# Fitting an antibody to head decoration protein D

How can a binder grip a surface that offers so few large side chains? This site on head decoration protein D consists largely of loops rich in glycine, alanine and threonine. An antibody Fv must complement their exposed backbone while accommodating scattered hydrophobic and acidic groups. All structures and binding changes here are computed by a model, not measured.

Target sequence: MKTEFSVLNISAGSEPLPTMTGHIAAGQGQLAARTPLMLGADASAGKLVKWDGTAGTAVTMTVGAVDATTAKTAPVHKSGCINAAAVAWPETVLTMEAKRAGFLGSPISIEEVK

Starting Fv: VH: QVQLQESGPGLVKPSETLSLTCTVSGFSLDNYNSHWVRQAPGKGLEWLGVIFLEGNTHYNTPFTSRLTISVDTSKNQFSLKLSSVTAADTAVYYCARQYRAGFDHWGQGTLVTVSS VL: EIVLTQSPDFQSVTPKEKVTITCRASQSVGTLLHWYQQKPDQSPKLLIKHASTLQSGIPSRFSGSGSGTDFTLTINSLEAEDAATYYCQQDKSFPLTFGQGTKLEIK

Folding the sequences together gives this model.
């Protein structure tokens, strides 16, 4: 048996979420499904790194779990309205305002379902 | 070498539009959020707004009706327009880049005086 | 809006002494608090990011600590070139905000 956190648990809408290929920098470690990502800099320029909670800098999130100890190509969410409860938020990001603010300016929006 | 430089008129008349350009080099505007910050003479730093790498903007609340930030990546420039200025808008204006956290590079600043 | 309140507003200090500046946030910012140094007629310069991470090229006499609402910038063994105004800044929430500044002068 598999707990299917299907379209309803992940999406804040009724439609499947679009995905794309993401290029994740080395040194990110184990990333859970739906881990927010931001753009890297310097050695990681042009690649994705784990989002640190800074407002306006989350650009996507992982679809599934990714071992990014080394650089990886993996599916990431392209756009859509994602259920905040399904996201692996950094421990310091606690409020819905901070969660929405992370993705402000991205094609992804964050909402509560219920 | 990362550099940002503000340019534009140093004197603007009340009720007119303040217009500034930030020219960047050593990095791509497509990869960073771009910010404007100002500092009235003898005062602290005030964040004005951001243009995100996706092209949309977010402005500090007092400025939402008067501020426009735009980008031209082909010219390595982003711009600020502030309409209906008053003497309270006299300040040094800085452009800054946001790399992941904090503003790691700033322009040198340009003083804009609003005076008749 | 998250208000950052620095203390003190002004401090006159003797070289080689330890200087401590505080920043209090009106609500938790986690570790998303950064410190800047601004010398007269210059642009701000990033010193500390994420509360405690020293920016590349910054002397090790600068350090930062804190999380949540209470943060401290420390200068161990102050040098004459450290005379400046220091600002904290949060980027957890829009609008992004700065503290009012702490001006350090040399006695």

Numbering is sequential along each chain. Binder residues are marked heavy-chain or light-chain, and unmarked residues belong to the target. The parent is the best design so far.

## Round 1

Heavy-chain Glu54 rests against Gly105 and Pro107, and heavy-chain Asn56 against Gly105. True or false: arginine and glutamine in their respective places make binding less tight.

False; predicted binding is far tighter, and this variant becomes the parent. The arginine keeps the Pro107 contact, while the glutamine hydrogen-bonds to the Gly105 backbone. Either that bond or the charge reversal may help, but the mutations arrive together and cannot be credited separately.

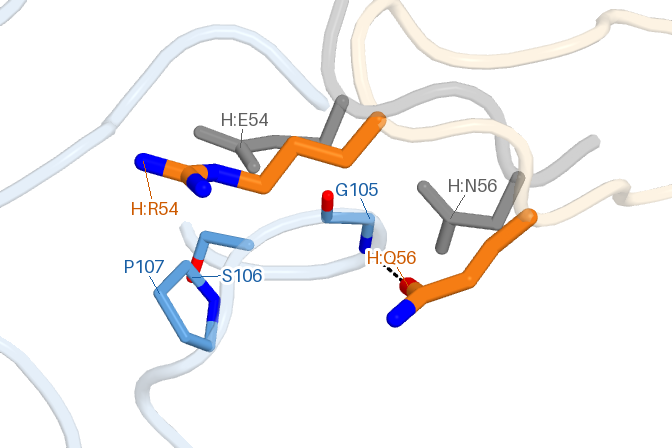
Arginine and glutamine in place of heavy-chain Glu54 and Asn56, with old side chains gray, new ones orange and target Gly105 to Pro107 blue. Only one of the repeated predictions is pictured each time, with dashes for its possible hydrogen bonds; the text follows the consensus of the predictions, so the two can differ.

## Round 2

Heavy-chain Asn33 hydrogen-bonds to the Gly56 backbone, and light-chain Leu32 touches Asp52, Gly53 and Thr54. Suppose proline goes in place of the asparagine and glutamate in place of the leucine. What happens to binding?

It probably weakens greatly, so the parent stays. The variant cannot be reliably positioned on the target. Proline lacks asparagine's hydrogen-bond donors and glutamate may repel Asp52, so either could be responsible.

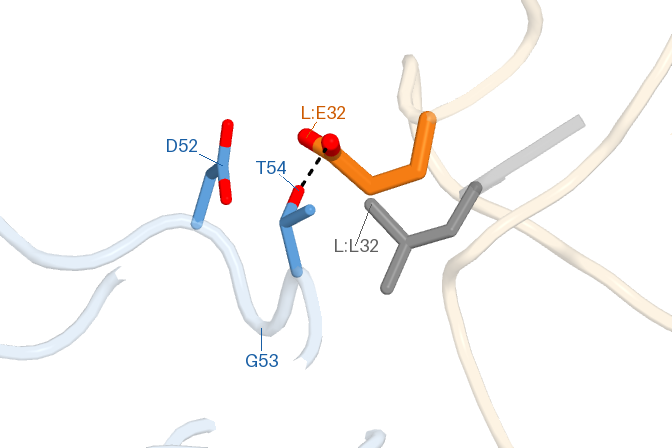
Glutamate in place of light-chain Leu32, with target Asp52, Gly53 and Thr54.

## Round 3

Heavy-chain Arg54 lies against Pro107, while light-chain Gly30 only grazes Thr92. Is glycine in place of that arginine, together with arginine in place of that glycine, likely to strengthen binding?

No, it probably weakens binding sharply, and the parent stands. The modelled arrangement is too uncertain to supply contacts. Losing the Pro107 contact and crowding a glycine position are both plausible causes.

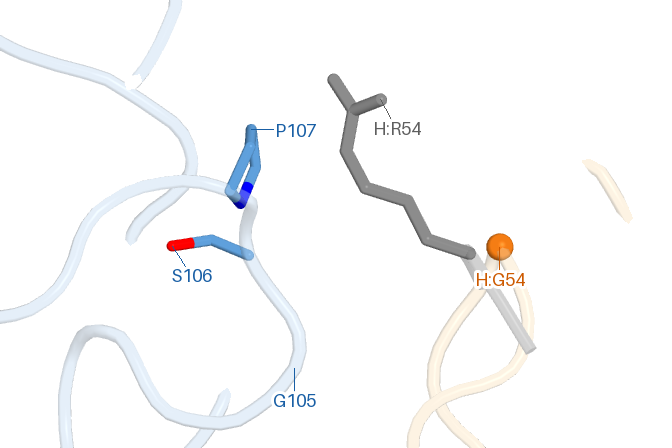
Glycine in place of heavy-chain Arg54, overlaid on the parent's pose beside target Gly105 to Pro107.

## Round 4

Heavy-chain Tyr99 contacts Gly40 and Ala41 and hydrogen-bonds to the Gly40 backbone. Does glutamate in its place give better affinity than the parent has?

Yes, predicted affinity is better, and the mutation is carried forward. The contacts do not explain why: glutamate keeps only the Ala41 contact, loses the hydrogen bond and sits near the like charge of Asp42.

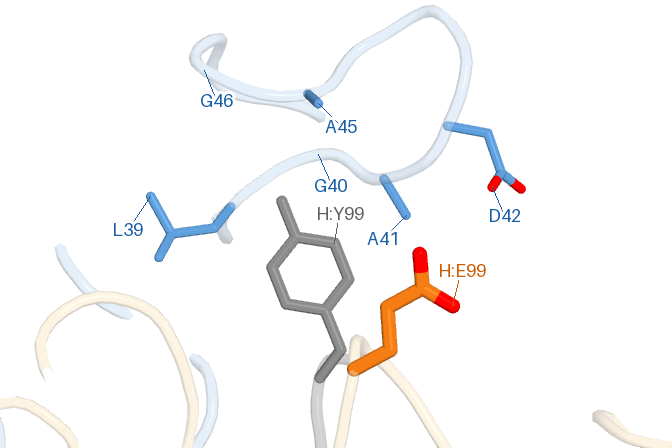
Glutamate in place of heavy-chain Tyr99, with target Gly40, Ala41 and Asp42.

## Round 5

Light-chain Leu32 covers Asp52 to Thr54, and light-chain Lys92 brushes Gly53, Ala55, Thr92 and Ala98. What do histidine and phenylalanine in their respective places do to affinity?

They leave predicted affinity about where it is, and neither is kept. Histidine retains leucine's contacts and hydrogen-bonds to Thr54 and the Asp52 backbone, while phenylalanine meets Thr92, Val93 and Ala98. The cost of stripping water from polar groups may offset these additions.

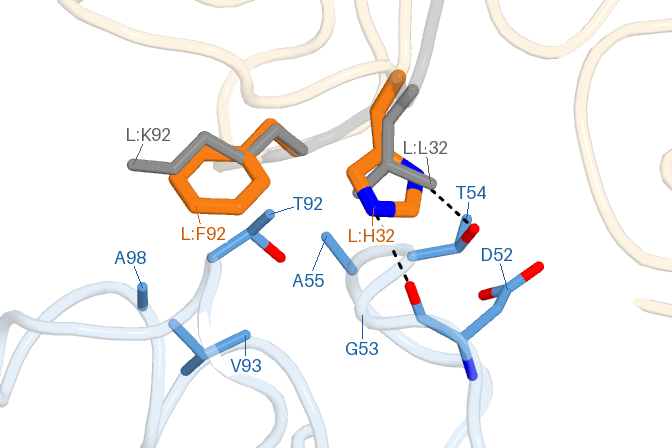
Histidine and phenylalanine in place of light-chain Leu32 and Lys92, with target Asp52, Thr54, Thr92 and Ala98.

## Round 6

Heavy-chain Leu53 skims Leu39 and Val59, and heavy-chain Arg100 lies across Met38, Gly40 and Ala41. True or false: with isoleucine and lysine in their respective places, the Fv binds less tightly.

True, it is predicted to bind less tightly, so the parent remains. Isoleucine makes the same faint contacts, but lysine misses Gly40, and light-chain Leu32 loses Asp52. Arginine's flat guanidinium group may cover this patch better, although isoleucine's different branching could also matter.

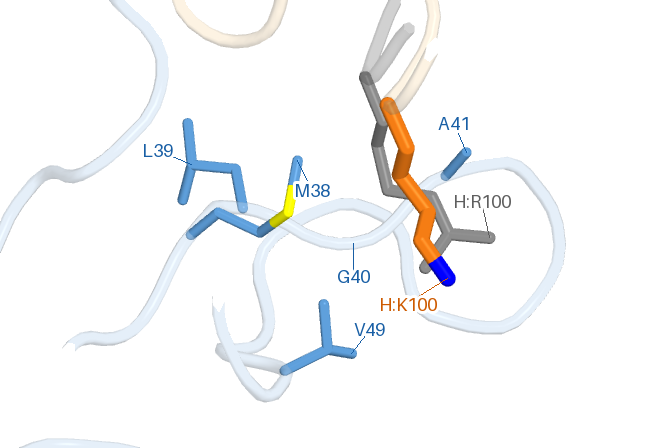
Lysine in place of heavy-chain Arg100, with target Met38, Gly40 and Ala41.

## Round 7

Heavy-chain Gln56 touches Gly105 and hydrogen-bonds to its backbone. Suppose serine stands in its place. How does binding respond?

Probably with little change, and glutamine stays. The shorter serine hardly reaches Gly105, and light-chain Leu32 slips off Asp52. The lost hydrogen bond seems to be worth little, perhaps because water can replace it.

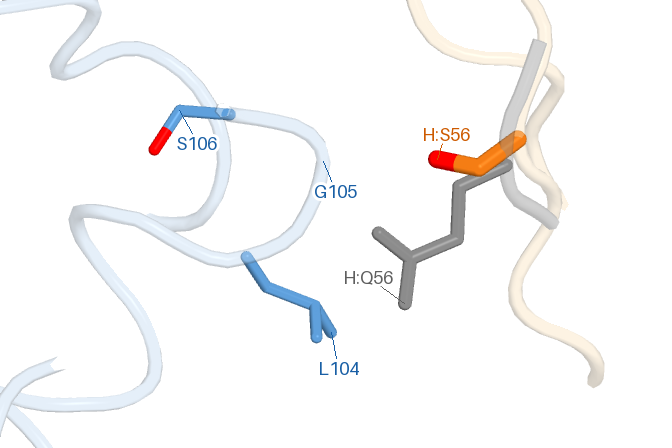
Serine in place of heavy-chain Gln56, with target Leu104, Gly105 and Ser106.

## Round 8

Heavy-chain Phe52 sits against Gly56, Leu104 and Gly105. Is leucine in its place likely to strengthen binding?

No, it probably weakens binding, and the mutation is dropped. Leucine holds Leu104 and Gly105 but loses Gly56. Elsewhere, heavy-chain Arg54 gains Gly105, heavy-chain Gln56 gains Leu104, and light-chain Leu32 loses Thr54. The broad aromatic ring appears to bridge two target loops in a way leucine cannot.

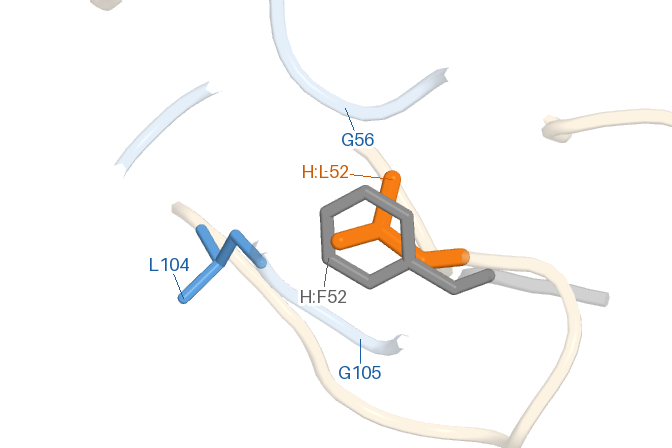
Leucine in place of heavy-chain Phe52, with target Gly56, Leu104 and Gly105.

## Round 9

Heavy-chain Phe52 spans Gly56, Leu104 and Gly105, while heavy-chain Arg100 covers Met38, Gly40 and Ala41. Does leucine in place of each give better affinity?

No, computed affinity is far poorer, and the parent is retained. No dependable bound structure emerges. Because the loss exceeds that in round 8, removing the arginine probably adds damage of its own.

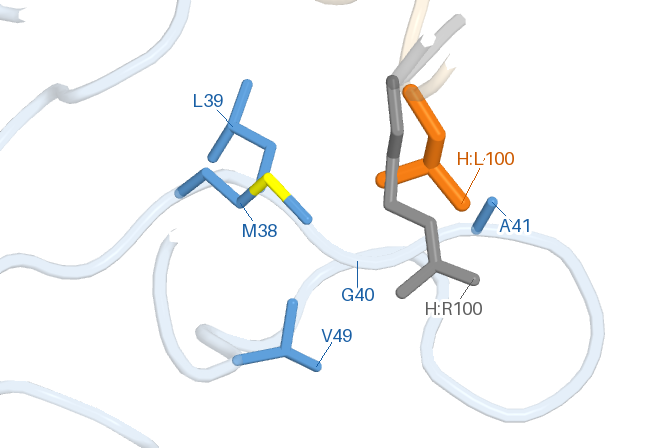
Leucine in place of heavy-chain Arg100, overlaid on the parent's pose beside target Met38 to Ala41.

## Round 10

Heavy-chain Gln56 hydrogen-bonds to the Gly105 backbone, and light-chain Lys92 lightly touches Gly53, Ala55, Thr92 and Ala98. What do tyrosine and leucine in their respective places do to affinity?

They leave modelled affinity essentially alone, and neither is adopted. Tyrosine contacts Gly105 without the hydrogen bond, the new leucine meets Ala98, and light-chain Leu32 loses Thr54. Both positions may be tolerant, or opposing effects may cancel.

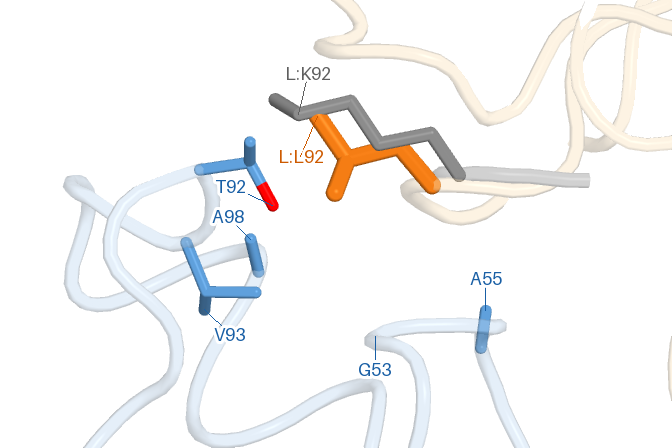
Leucine in place of light-chain Lys92, with target Gly53, Ala55, Thr92 and Ala98.

## Round 11

Heavy-chain Glu99 touches Ala41 and lies near Asp42. True or false: arginine in its place makes binding less tight.

False; predicted binding is roughly equal, and glutamate remains. Arginine reaches Leu39 and hydrogen-bonds to the Gly40 backbone, while light-chain Leu32 loses Asp52. Since reversing the charge changes so little, charge probably does not govern this position.

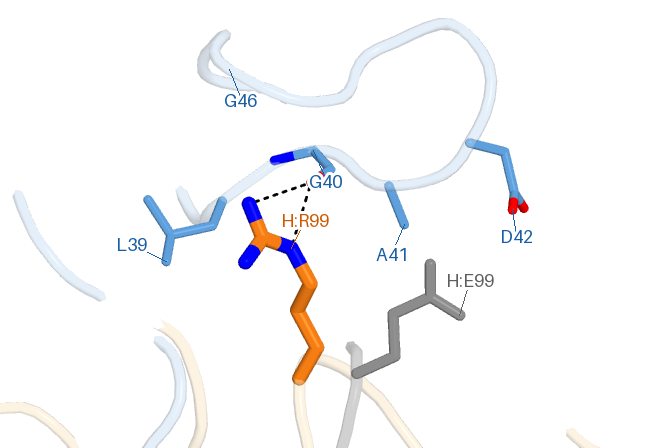
Arginine in place of heavy-chain Glu99, with target Leu39, Gly40 and Asp42.

## Round 12

Light-chain Leu32 rests on Asp52, Gly53 and Thr54. Suppose histidine in its place is the only mutation. What happens to binding?

Probably very little, so leucine stays. Histidine keeps those contacts and again hydrogen-bonds to Thr54 and the Asp52 backbone, while light-chain Lys92 gains a bond to the Thr92 backbone. These bonds may merely replace ones made with water.

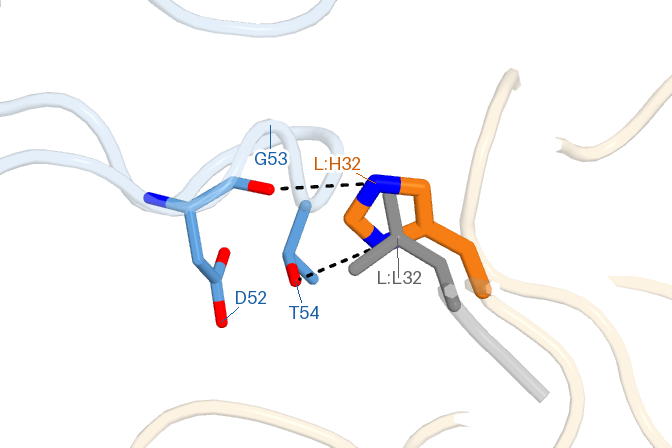
Histidine in place of light-chain Leu32, with target Asp52, Gly53 and Thr54.

## Round 13

Light-chain Ser93 makes only glancing contact with Ala55. Is leucine in its place likely to strengthen binding?

Yes, likely, and this variant becomes the parent. Leucine reaches Glu97 and Ala98 on a target helix, although light-chain Leu32 loses Asp52. The larger hydrophobic side chain plausibly buries alanine's methyl group and glutamate's carbon stem, which serine leaves uncovered.

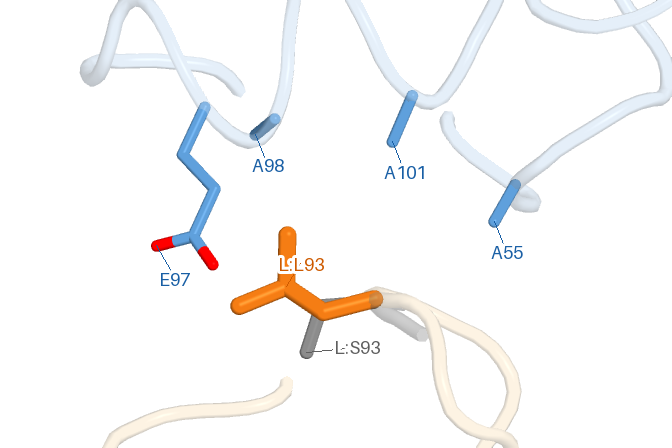
Leucine in place of light-chain Ser93, with target Ala55, Glu97 and Ala98.

## Round 14

Heavy-chain Phe52 presses against Gly56, Leu104 and Gly105. Does asparagine in its place give better affinity?

No, expected affinity is poorer, and phenylalanine stays. Asparagine hydrogen-bonds to the Gly105 backbone as heavy-chain Gln56 loses its own bond there, and light-chain Leu32 regains Asp52. Taken with round 8, this suggests that neither a smaller hydrophobe nor a polar amide replaces the ring's broad contact.

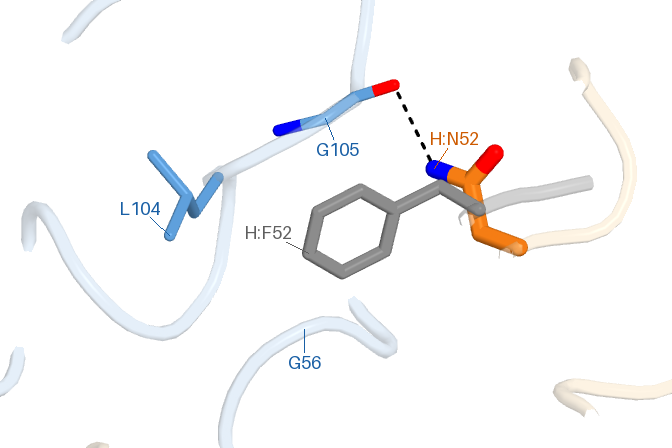
Asparagine in place of heavy-chain Phe52, with target Gly56, Leu104 and Gly105.

## Round 15

Heavy-chain Arg100 contacts Met38, Gly40 and Ala41, and light-chain Leu93 contacts Glu97 and Ala98. What do glycine and asparagine in their respective places do to affinity?

They reduce predicted affinity, so the parent holds. Glycine only grazes Met38, Thr54 and Thr57, and asparagine merely brushes Ala55, Glu97, Ala98 and Ala101. Looser packing at both patches is a likely cause, though each mutation's share is unknown.

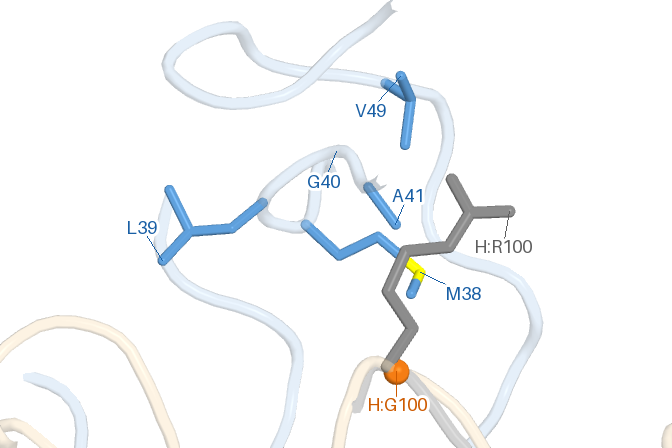
Glycine in place of heavy-chain Arg100, with target Met38, Gly40 and Ala41.

## Round 16

Heavy-chain Gln56 hydrogen-bonds to the Gly105 backbone, and heavy-chain Glu99 now just skims Ala41. True or false: asparagine and arginine in their respective places loosen binding.

False; computed binding is about equal, and the parent is unchanged. Asparagine hydrogen-bonds to the Leu104 backbone, and the new arginine touches Leu39 and bonds to the Gly40 backbone. Heavy-chain Arg54 also settles against Gly105, bonding to its backbone and that of Ser106. The loop seems to accept alternative polar arrangements about equally well.

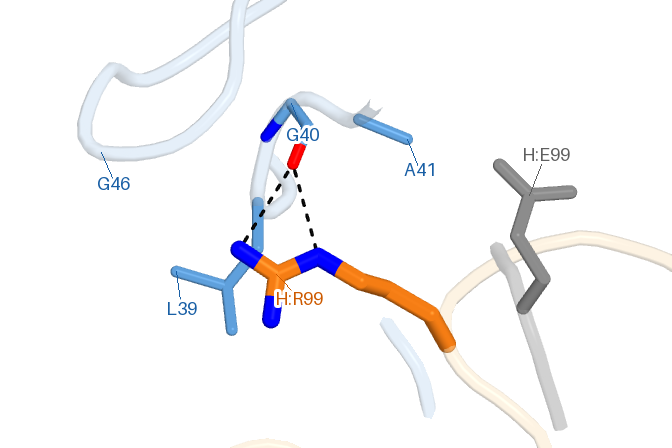
Arginine in place of heavy-chain Glu99, with target Leu39, Gly40 and Ala41.

## Round 17

Light-chain Phe94 nestles against Ala55, Gly56 and Leu104. Suppose tyrosine goes in its place. What becomes of binding?

It probably changes little, and phenylalanine is retained. Tyrosine preserves those contacts and adds a hydrogen bond to the Ala55 backbone. The ring common to both residues presumably does most of the work.

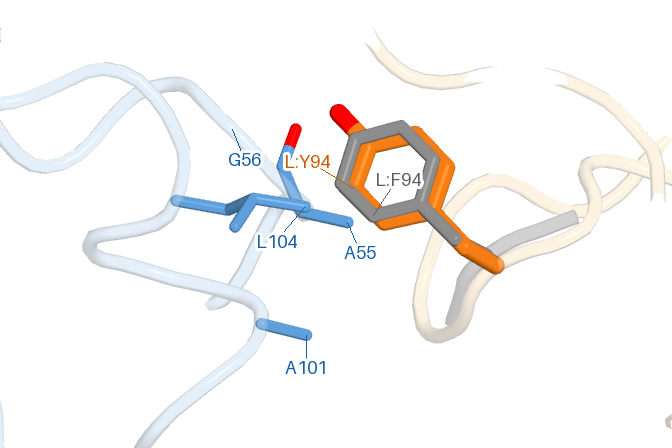
Tyrosine in place of light-chain Phe94, with target Ala55, Gly56 and Leu104.

## Round 18

Light-chain Leu32 touches Gly53 and Thr54, while light-chain Lys92 faintly contacts Gly53, Ala55, Thr92, Ala98 and Ala101. Are asparagine and alanine in their respective places likely to strengthen binding?

No, the pair is probably neutral and is not kept. Asparagine touches Gly53 and hydrogen-bonds to its backbone but gives up Thr54, while alanine brushes Gly53, Ala55 and Ala101. The bond may compensate for lost packing, and the lysine appears dispensable.

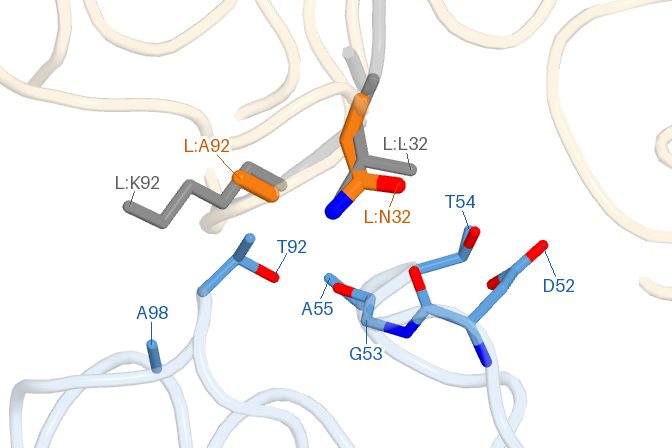
Asparagine and alanine in place of light-chain Leu32 and Lys92, with target Gly53, Thr54 and Ala55.

## What this target asks of a binder

The best design comes from round 13 and is predicted to bind far better than the start. It carries arginine, glutamine and glutamate in place of heavy-chain Glu54, Asn56 and Tyr99, and leucine in place of light-chain Ser93.

Final Fv: VH: QVQLQESGPGLVKPSETLSLTCTVSGFSLDNYNSHWVRQAPGKGLEWLGVIFLRGQTHYNTPFTSRLTISVDTSKNQFSLKLSSVTAADTAVYYCARQERAGFDHWGQGTLVTVSS VL: EIVLTQSPDFQSVTPKEKVTITCRASQSVGTLLHWYQQKPDQSPKLLIKHASTLQSGIPSRFSGSGSGTDFTLTINSLEAEDAATYYCQQDKLFPLTFGQGTKLEIK

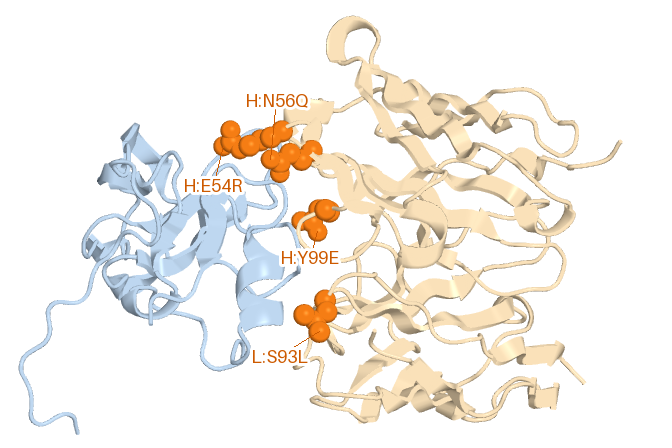
The final complex, with the target pale blue, the binder pale orange and side chains that differ from the start as orange spheres.

The predictions favor broad side chains laid across the target's small residues: an aromatic ring at heavy-chain 52 spanning Gly56, Leu104 and Gly105, and probably arginine at heavy-chain 100 over Met38, Gly40 and Ala41. They also favor hydrophobic leucine at light-chain 93 against the helix. Arginine at heavy-chain 54 looks worth keeping, though it is only ever changed alongside another residue.

In the modelled interface, heavy-chain Asn33 and light-chain Asp91 hydrogen-bond to target backbone, light-chain His50 bonds to Asp52, and either phenylalanine or tyrosine serves at light-chain 94. Heavy-chain 56 and light-chain 32 and 92 accept several side chains. At heavy-chain 99, glutamate outperforms tyrosine and arginine does about as well as glutamate.

The predictions argue against shrinking heavy-chain 52 or 100. On paired evidence only, they also disfavor proline at heavy-chain 33, glycine at heavy-chain 54, arginine at light-chain 30 and glutamate at light-chain 32. Extra hydrogen bonds repeatedly bring no predicted gain, so they are a poor reason to give up close packing.